# Reshaping a nanobody against a Yersinia carboxymuconolactone decarboxylase-like protein

The surface covered by the nanobody was mostly helical, with exposed valine, methionine and aromatic side chains among acidic residues and lysines. It belonged to a carboxymuconolactone decarboxylase-like domain-containing protein from Yersinia. All structures and binding outcomes here were computed, not measured.

Target sequence: MVEQRLYFSKLSPATYEALVSASMSLDKSSLPKMLIELIFMRVSQINGCAFCLDMHGKFLRNHGFDNAKMDVIAGWKLSNLFSEAERAALDWAEAVTHITTSGTPDSTFNALKAHFTDTQISDLTFAISIMNAFNRLAVSLRQ

Starting nanobody: QVQLQESGGGLVQPGGSLRLSCAASGTDSDLILMGWYRQAPGKERELVASITKSGKTVYAESVEGRFTISRDNVKNTLYLQMNSLKPEDTAMYYCKDRMGDSWGQGTQVTVSS

Predicted starting complex, target first:
């Protein structure tokens, strides 16, 4: 049986709220919300965050995300269901999540420029980083 | 589990005002990030405004300057003051705990002459 190790939202409320506020700032991004949620889902798959997978999966389904597309997010490289913009964002999400091994290649970064403004790439990178932070808290502290 | 109950909807003329309330009860949830969403007929549910426990806010562009989100952390109540209402504000309005699964059942706002 998996028990939560620590209730970090209650033990570190100010720090947790600061992280939540950072994620709330993405509501003002010009990135499509469904793209951000797709990225949240992929990052959560990589990090194995069951809590985050449940939350973001529900959001995607409740907002019309196709179930067949949902089922193959982890296999996006070999799927035709993802637009070129989505593929560039997913590739970046994987590179940033695996930062210690990927080296965040110039080719992966440059592919973003065909689809996104500099501000959008910055917002995307923050979205990936923030999701990794939530995943790390939830997984390590057994939420 | 958090239970959310909206109230304050109604019929109002263009240019009018309404104040929506959402009472939260039944849990030890932090309610760290709360929001108002709305859904007009035939459209997707959209974020109207969000507020953190400490009072930081974000508004949709379509309502900025006209709507004010606020909260009472003692009463665990979320508010939406809606001024200068337009027909396009007509929708079912929902309260949401954005860090959890809980939605309210909604309160109807209709702006019509």
């Amino acid at each position: 049986m998996v028990e939560q190790r620590l209730y970090f939202s209650k033990l570190s409320p100010a720090t947790y709220e600061a992280l939540v506020s950072a994620s709330m700032s993405l509501d003002k991004s010009s990135l499509p919300k469904m793209l951000i949620e797709l990225i949240f889902m992929r990052v959560s798959q990589i990090n194995g965050c069951a809590f985050c997978l449940d939350m973001h999966g529900k959001f995607l389904r409740n907002h019309g995300f196709d179930n067949a597309k949902m089922d193959v997010i982890a296999g996006w490289k070999l799927s035709n269901l993802f637009s070129e913009a989505e593929r560039a964002a997913l590739d970046w999400a994987e590179a940033v999540t695996h930062i210690t091994t990927s080296g965040t290649p110039d080719s992966t970064f440059n592919a973003l420029k065909a689809h996104f403004t500099d501000t959008q790439i910055s917002d995307l990178t923050f979205a990936i980083s923030i999701m990794n932070a939530f995943n790390r808290l939830a997984v390590s502290l057994r939420q | 589990q958090v239970q959310l109950q909206e109230s304050g909807g109604g019929l109002v003329q263009p240019g009018g005002s309404l104040r929506l309330s959402c009472a939260a009860s039944g849990t030890d949830s932090d309610l760290i990030l709360m929001g108002w969403y709305r859904q007009a007929p035939g459209k997707e549910r959209e974020l109207v405004a969000s507020i953190t426990k400490s009072g930081k806010t974000v508004y949709a562009e379509s309502v900025e300057g006209r709507f004010t989100i606020s909260r009472d952390n003692v009463k665990n109540t979320l508010y939406l003051q809606m001024n200068s209402l337009k027909p396009e504000d007509t929708a079912m309005y929902y309260c949401k705990d954005r860090m959890g699964d809980s939605w309210g059942q909604g309160t109807q706002v209709t702006v019509s002459s």

Residues are numbered sequentially along each chain, not by an antibody scheme. Each mutant was built from and compared with the reference, the best design so far.

## 1. D30S/S50K

Binder Asp30, in CDR1, had hydrogen-bonded to target Ser9, and Ser50, in CDR2, had rested against target Met24. Swapping both gave a large predicted loss. No reliable complex emerged, perhaps because a long, charged lysine fitted poorly beside the methionine.

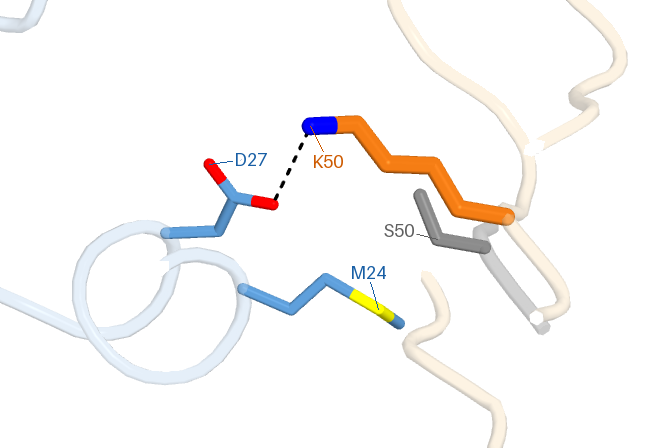
S50K near target Met24 and Asp27, with the old side chain gray, the new one orange and target residues blue. The close-ups each come from a single predicted structure, whose polar contacts are dashed; the text counts only contacts that most of the models share.

## 2. I32L/R98P

CDR1 Ile32 had touched target Tyr16, Glu17 and Val20, while CDR3 Arg98 had formed a salt bridge with target Asp27. The mutant ranked far lower and could not be placed confidently. Proline cannot form that bridge and may also have distorted the loop.

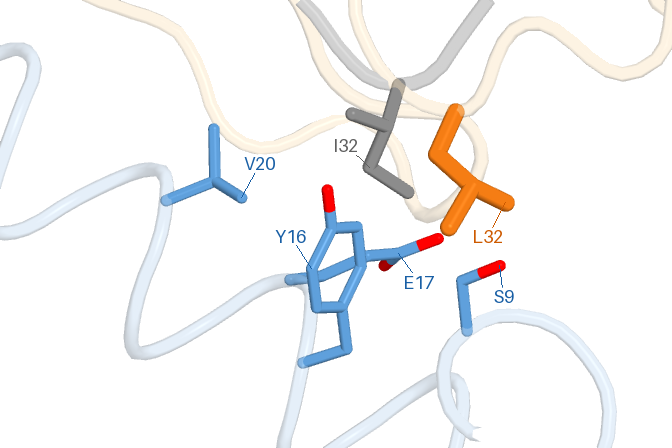
I32L beside target Ser9, Tyr16, Glu17 and Val20.

## 3. I32P/S50G

These swaps replaced binder Ile32, against target Tyr16, Glu17 and Val20, and binder Ser50, against target Met24. They were predicted to be harmless, and the reference stayed. Pro32 kept only Tyr16, Gly50 grazed Met24, and CDR1 lost its bonds to target Ser9 and Lys10. New packing by binder Ser54 and Val58 may have compensated.

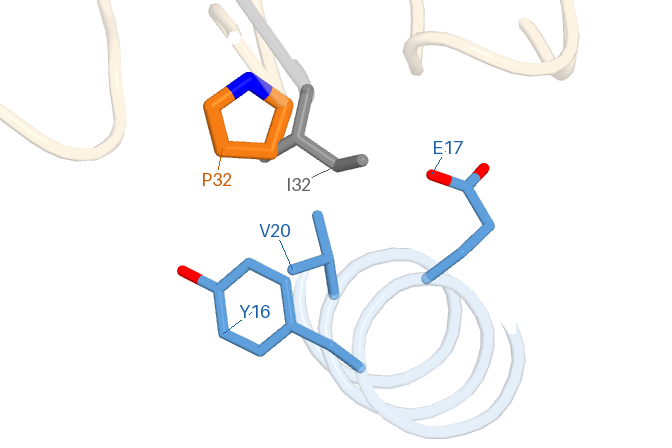
I32P beside target Tyr16, Glu17 and Val20.

## 4. I32S/S54A

Binder Ile32 and CDR2 Ser54 had both met target Glu17, through packing and hydrogen bonds respectively. The mutant ranked higher and became the reference. Ser32 lay against target Tyr16 and Val20, Ala54 against Glu17, and binder Asp30 moved its hydrogen bond from target Ser9 to Tyr16. Smaller side chains may have let the loops settle better, though neither swap was tested alone.

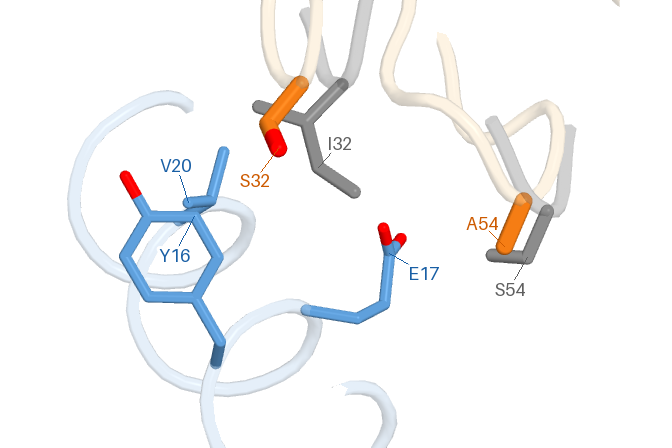
I32S/S54A with target Tyr16, Glu17 and Val20.

## 5. A54S/R98K

Binder Ala54 had touched target Glu17, and Arg98 had paired with target Asp27 near the like-charged Lys33. The result was a predicted loss. Yet Ser54 regained its hydrogen bonds and Lys98 kept the salt bridge, so the contacts did not explain the drop.

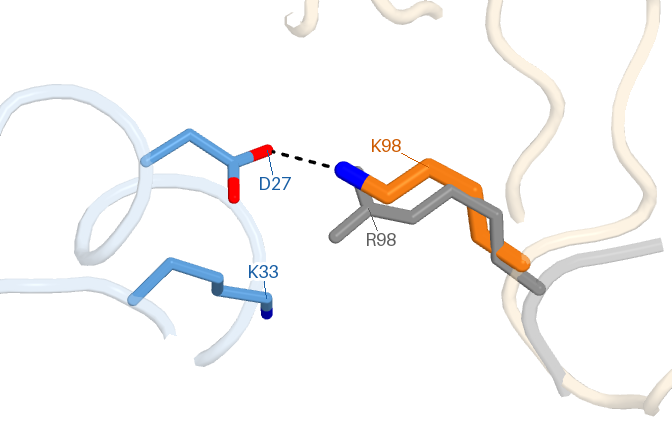
R98K near target Asp27 and Lys33.

## 6. L33S/Y59W

CDR1 Leu33 had covered target Val20 and Met24, and CDR2 Tyr59 had made a backbone hydrogen bond with target Lys28. The pair was expected to hurt badly, leaving no dependable binding geometry. Serine was plausibly too small and polar for that hydrophobic patch, although the tryptophan may also have interfered.

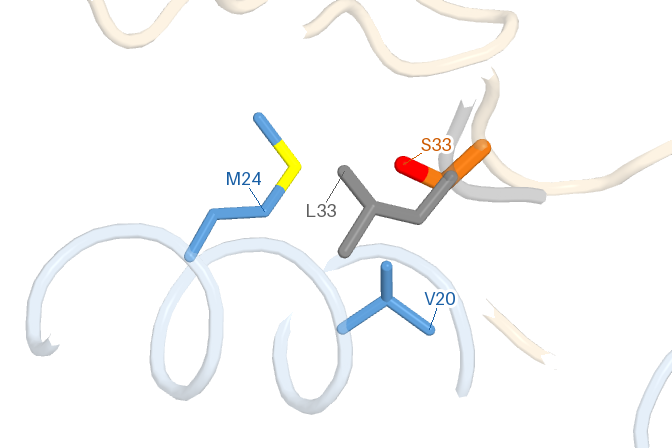
L33S facing target Val20 and Met24.

## 7. D28F/T52V

CDR1 Asp28 had only brushed target Lys10, whereas CDR2 Thr52 had hydrogen-bonded to target Glu17 and touched Met24. This mutant ranked lower. Phe28 made only glancing contacts, and Val52 packed against Glu17 and Met24. Losing the threonine hydroxyl may have outweighed new hydrogen bonds from binder Asp30 and Lys53.

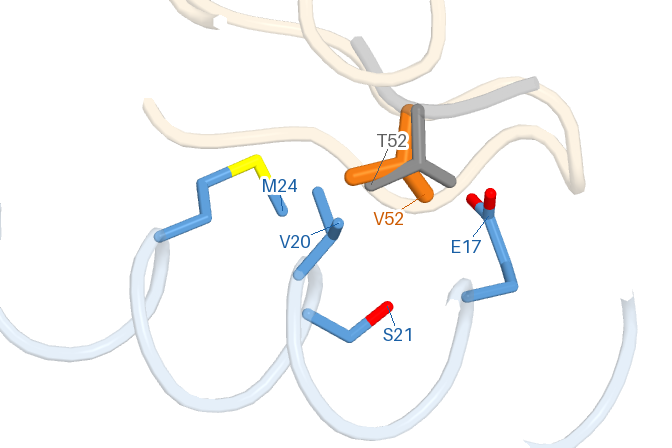
T52V among target Glu17, Val20, Ser21 and Met24.

## 8. S29H/G100I

CDR1 Ser29 had lacked a steady partner, and CDR3 Gly100 had skimmed target Met55. The swaps were predicted to be harmful. His29 found no partner either, Ile100 only grazed target Phe51 and Met55, and binder Asp30 lost hold of target Tyr16. The added bulk may have shifted the loops without supplying useful packing.

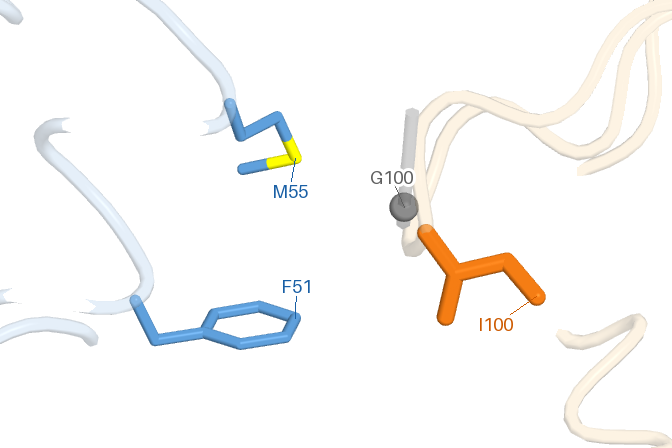
G100I near target Phe51 and Met55.

## 9. T52F/Y59W

Binder Thr52 had engaged target Glu17 and Met24, and Tyr59 had shared a backbone hydrogen bond with target Lys28. A large predicted loss followed, with no convincing complex. Phenylalanine removed a hydroxyl and may have crowded the helix, but Y59W, shared with mutant 6, could equally have been responsible.

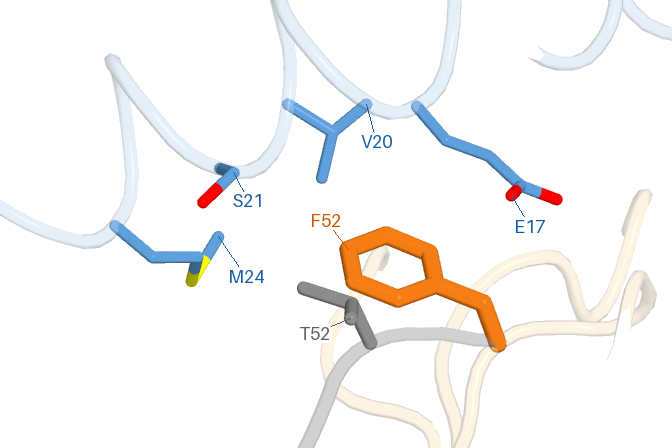
T52F among target Glu17, Val20, Ser21 and Met24.

## 10. V58N/M99V

CDR2 Val58 had rested on target Met24 and Lys28, and CDR3 Met99 on target Val20 and Phe134. The mutant ranked far lower. Asn58 kept its neighbors, but Val99 lost both partners and merely brushed target Phe51 and Met55. A shorter side chain at 99 and a polar one at 58 probably thinned the hydrophobic cover.

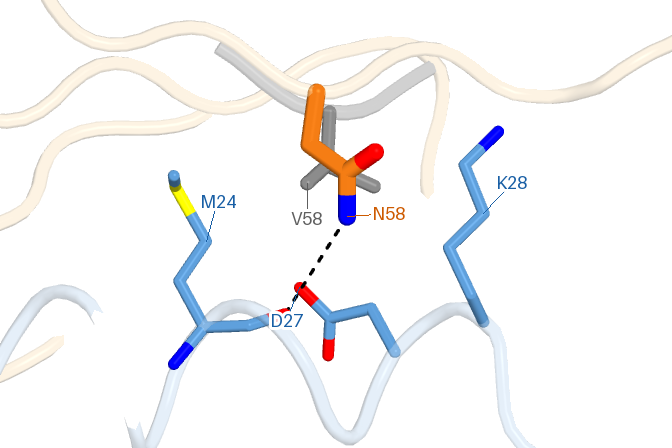
V58N beside target Met24, Asp27 and Lys28.

## 11. D28I/R98Y

Binder Asp28 had lightly touched target Lys10, while Arg98 had bridged to target Asp27. Replacing them was predicted to be very harmful, and the nanobody's placement became uncertain. Neutral tyrosine cannot supply the charge pairing, a likely contributor.

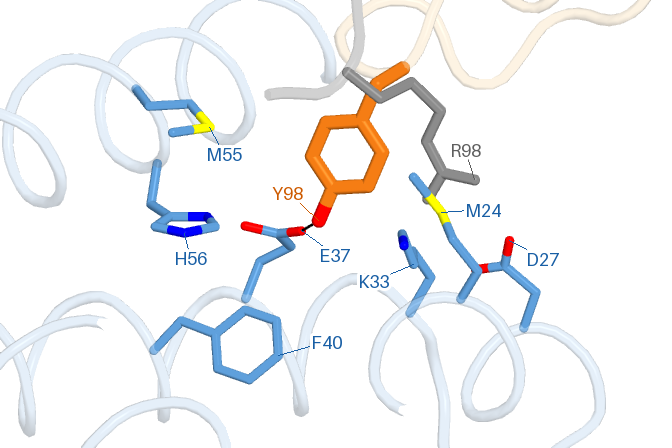
R98Y with target residues including Asp27, Lys33, Glu37 and Phe40.

## 12. S50T/G100A

Binder Ser50 had sat against target Met24, with Gly100 just reaching target Met55. Adding a methyl group to each brought a large predicted loss. Thr50 kept its contact, Ala100 had no steady one, and framework Glu64 lost its salt bridge to target Lys28. Tight space at 50 or a need for glycine's flexibility at 100 might explain the sensitivity.

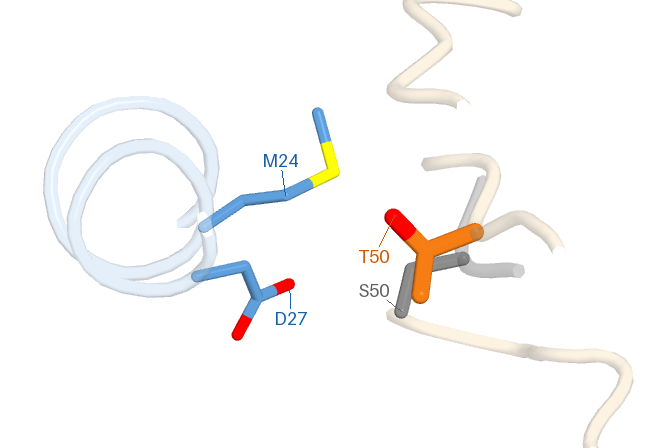
S50T near target Met24 and Asp27.

## 13. R98H/G100T

Both swaps fell in CDR3, where Arg98 had paired with target Asp27 and Gly100 had grazed target Met55. The mutant ranked far lower, without a trustworthy pose. Histidine, shorter and mostly neutral, probably could not sustain the bridge, and threonine may have strained the loop.

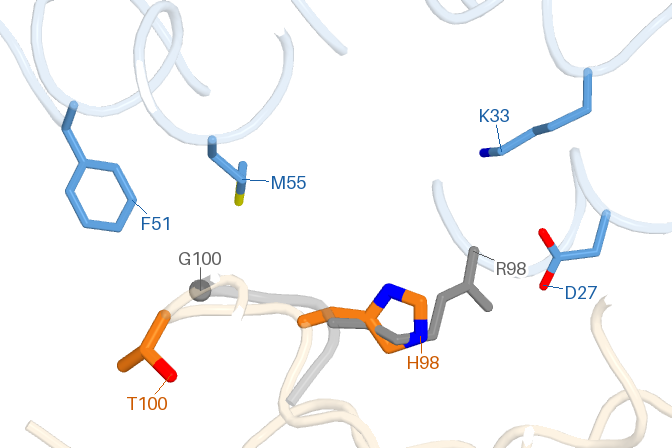
R98H/G100T laid onto the reference pose, with target Asp27, Lys33, Phe51 and Met55.

## 14. D30W/G100S

Binder Asp30 had packed against and hydrogen-bonded to target Tyr16, while Gly100 had scarcely reached target Met55. These swaps were expected to hurt greatly. No reliable complex remained to show why, though tryptophan's bulk and the loss of glycine were both candidates.

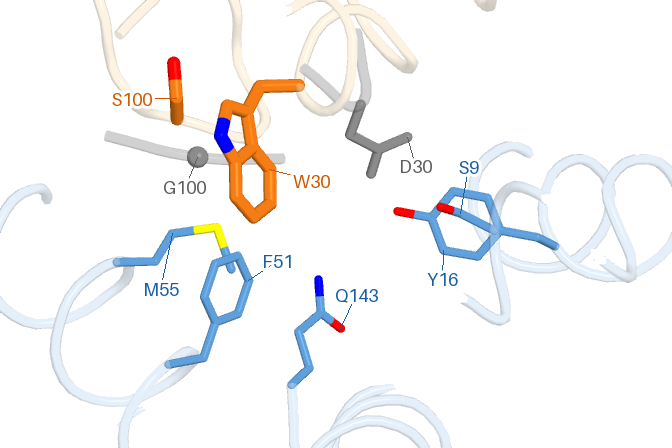
D30W/G100S with target Ser9, Tyr16, Phe51, Met55 and Gln143.

## 15. L33Y/A54R

Binder Leu33 had lain on target Val20 and Met24, and Ala54 on target Glu17. Enlarging both produced a large predicted loss and no credible placement. Either side chain may have been too big to sit against the helix.

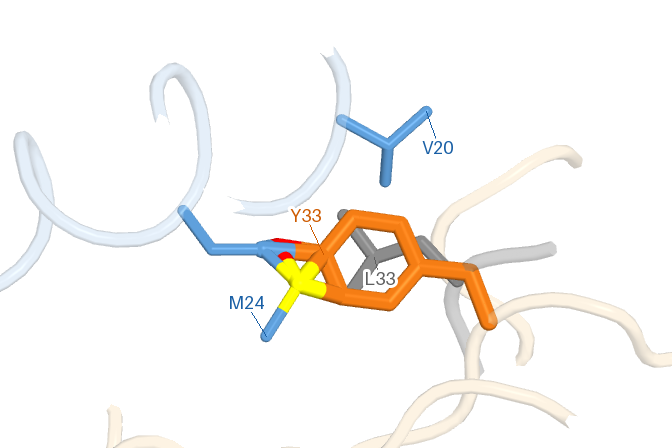
L33Y facing target Val20 and Met24.

## 16. V58I/D101P

Binder Val58 had touched target Met24 and Lys28. CDR3 Asp101 had formed a salt bridge with target Lys58 but sat near the like-charged Asp54. The pair gave a predicted gain and became the reference. Ile58 kept both partners, and Pro101 packed against target Phe51 and Lys58. Extra nonpolar contact and relief of repulsion may together have outweighed the salt bridges lost from binder Asp101 and Glu64.

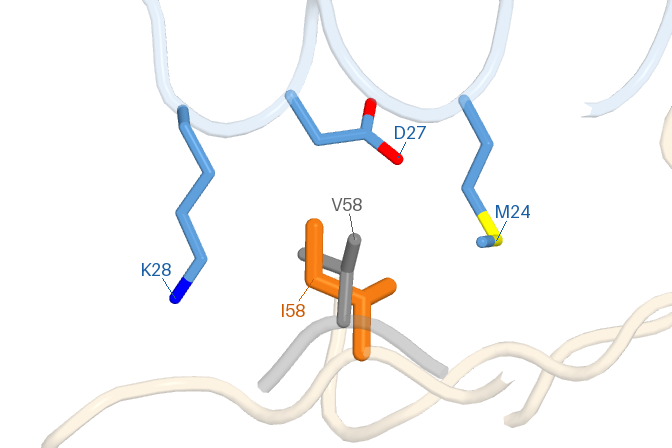
V58I beside target Met24, Asp27 and Lys28.

## 17. D30M/A54Y

Binder Asp30 had engaged target Tyr16, and Ala54 target Glu17, each through packing and a hydrogen bond. The mutant ranked lower. Met30 had no steady partner, Tyr54 kept only the packing, and binder Thr52 lost its bond to Glu17, although binder Ser32 gained one. The disrupted polar contacts were a likely cause.

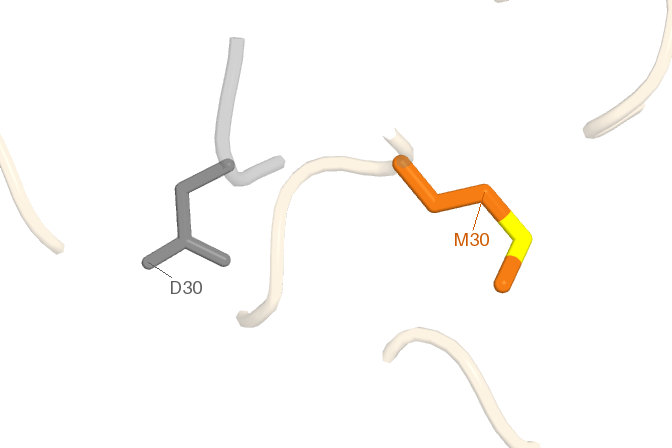
D30M with the old binder laid onto the new pose and no target residue close enough to draw.

## What this target wants from a binder

The best design was mutant 16, which carried I32S/S54A/V58I/D101P and ranked higher than the start, with a confidently predicted interface.

Final nanobody: QVQLQESGGGLVQPGGSLRLSCAASGTDSDLSLMGWYRQAPGKERELVASITKAGKTIYAESVEGRFTISRDNVKNTLYLQMNSLKPEDTAMYYCKDRMGPSWGQGTQVTVSS

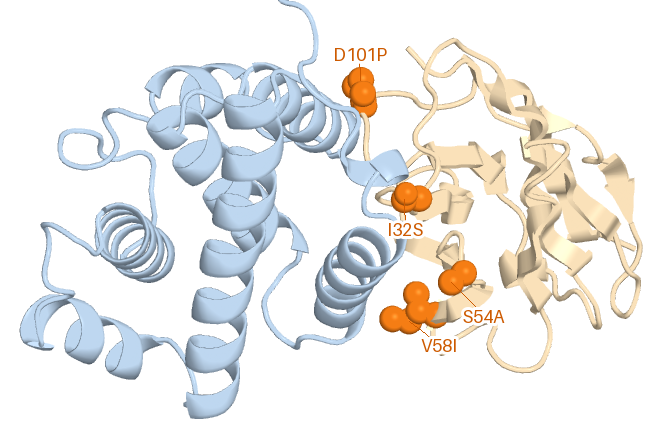
The final complex, with the target pale blue, the binder pale orange and side chains differing from the start as orange spheres.

The predictions favored medium-sized hydrophobic side chains over target Val20 and Met24, supplied by binder Leu33, Ile58 and Met99. Binder Pro101 added packing on target Phe51 and Lys58. Framework Tyr37, Arg45 and Trp103, never varied, covered target Phe59 and His63.

Around that core, the favored polar contacts were binder Arg98 with target Asp27, binder Thr52 with target Glu17, and binder Asp30 with target Tyr16. Every mutant replacing Arg98 ranked lower, even with lysine. Small residues suited the binder's other close approaches: Ser32, Ser50, Ala54 and Gly100.

The predictions argued against bulk at binder positions 30, 50, 52, 54 and 100, and against polar replacements in the hydrophobic core. Because every swap came paired with another, these preferences for individual positions remain inferences.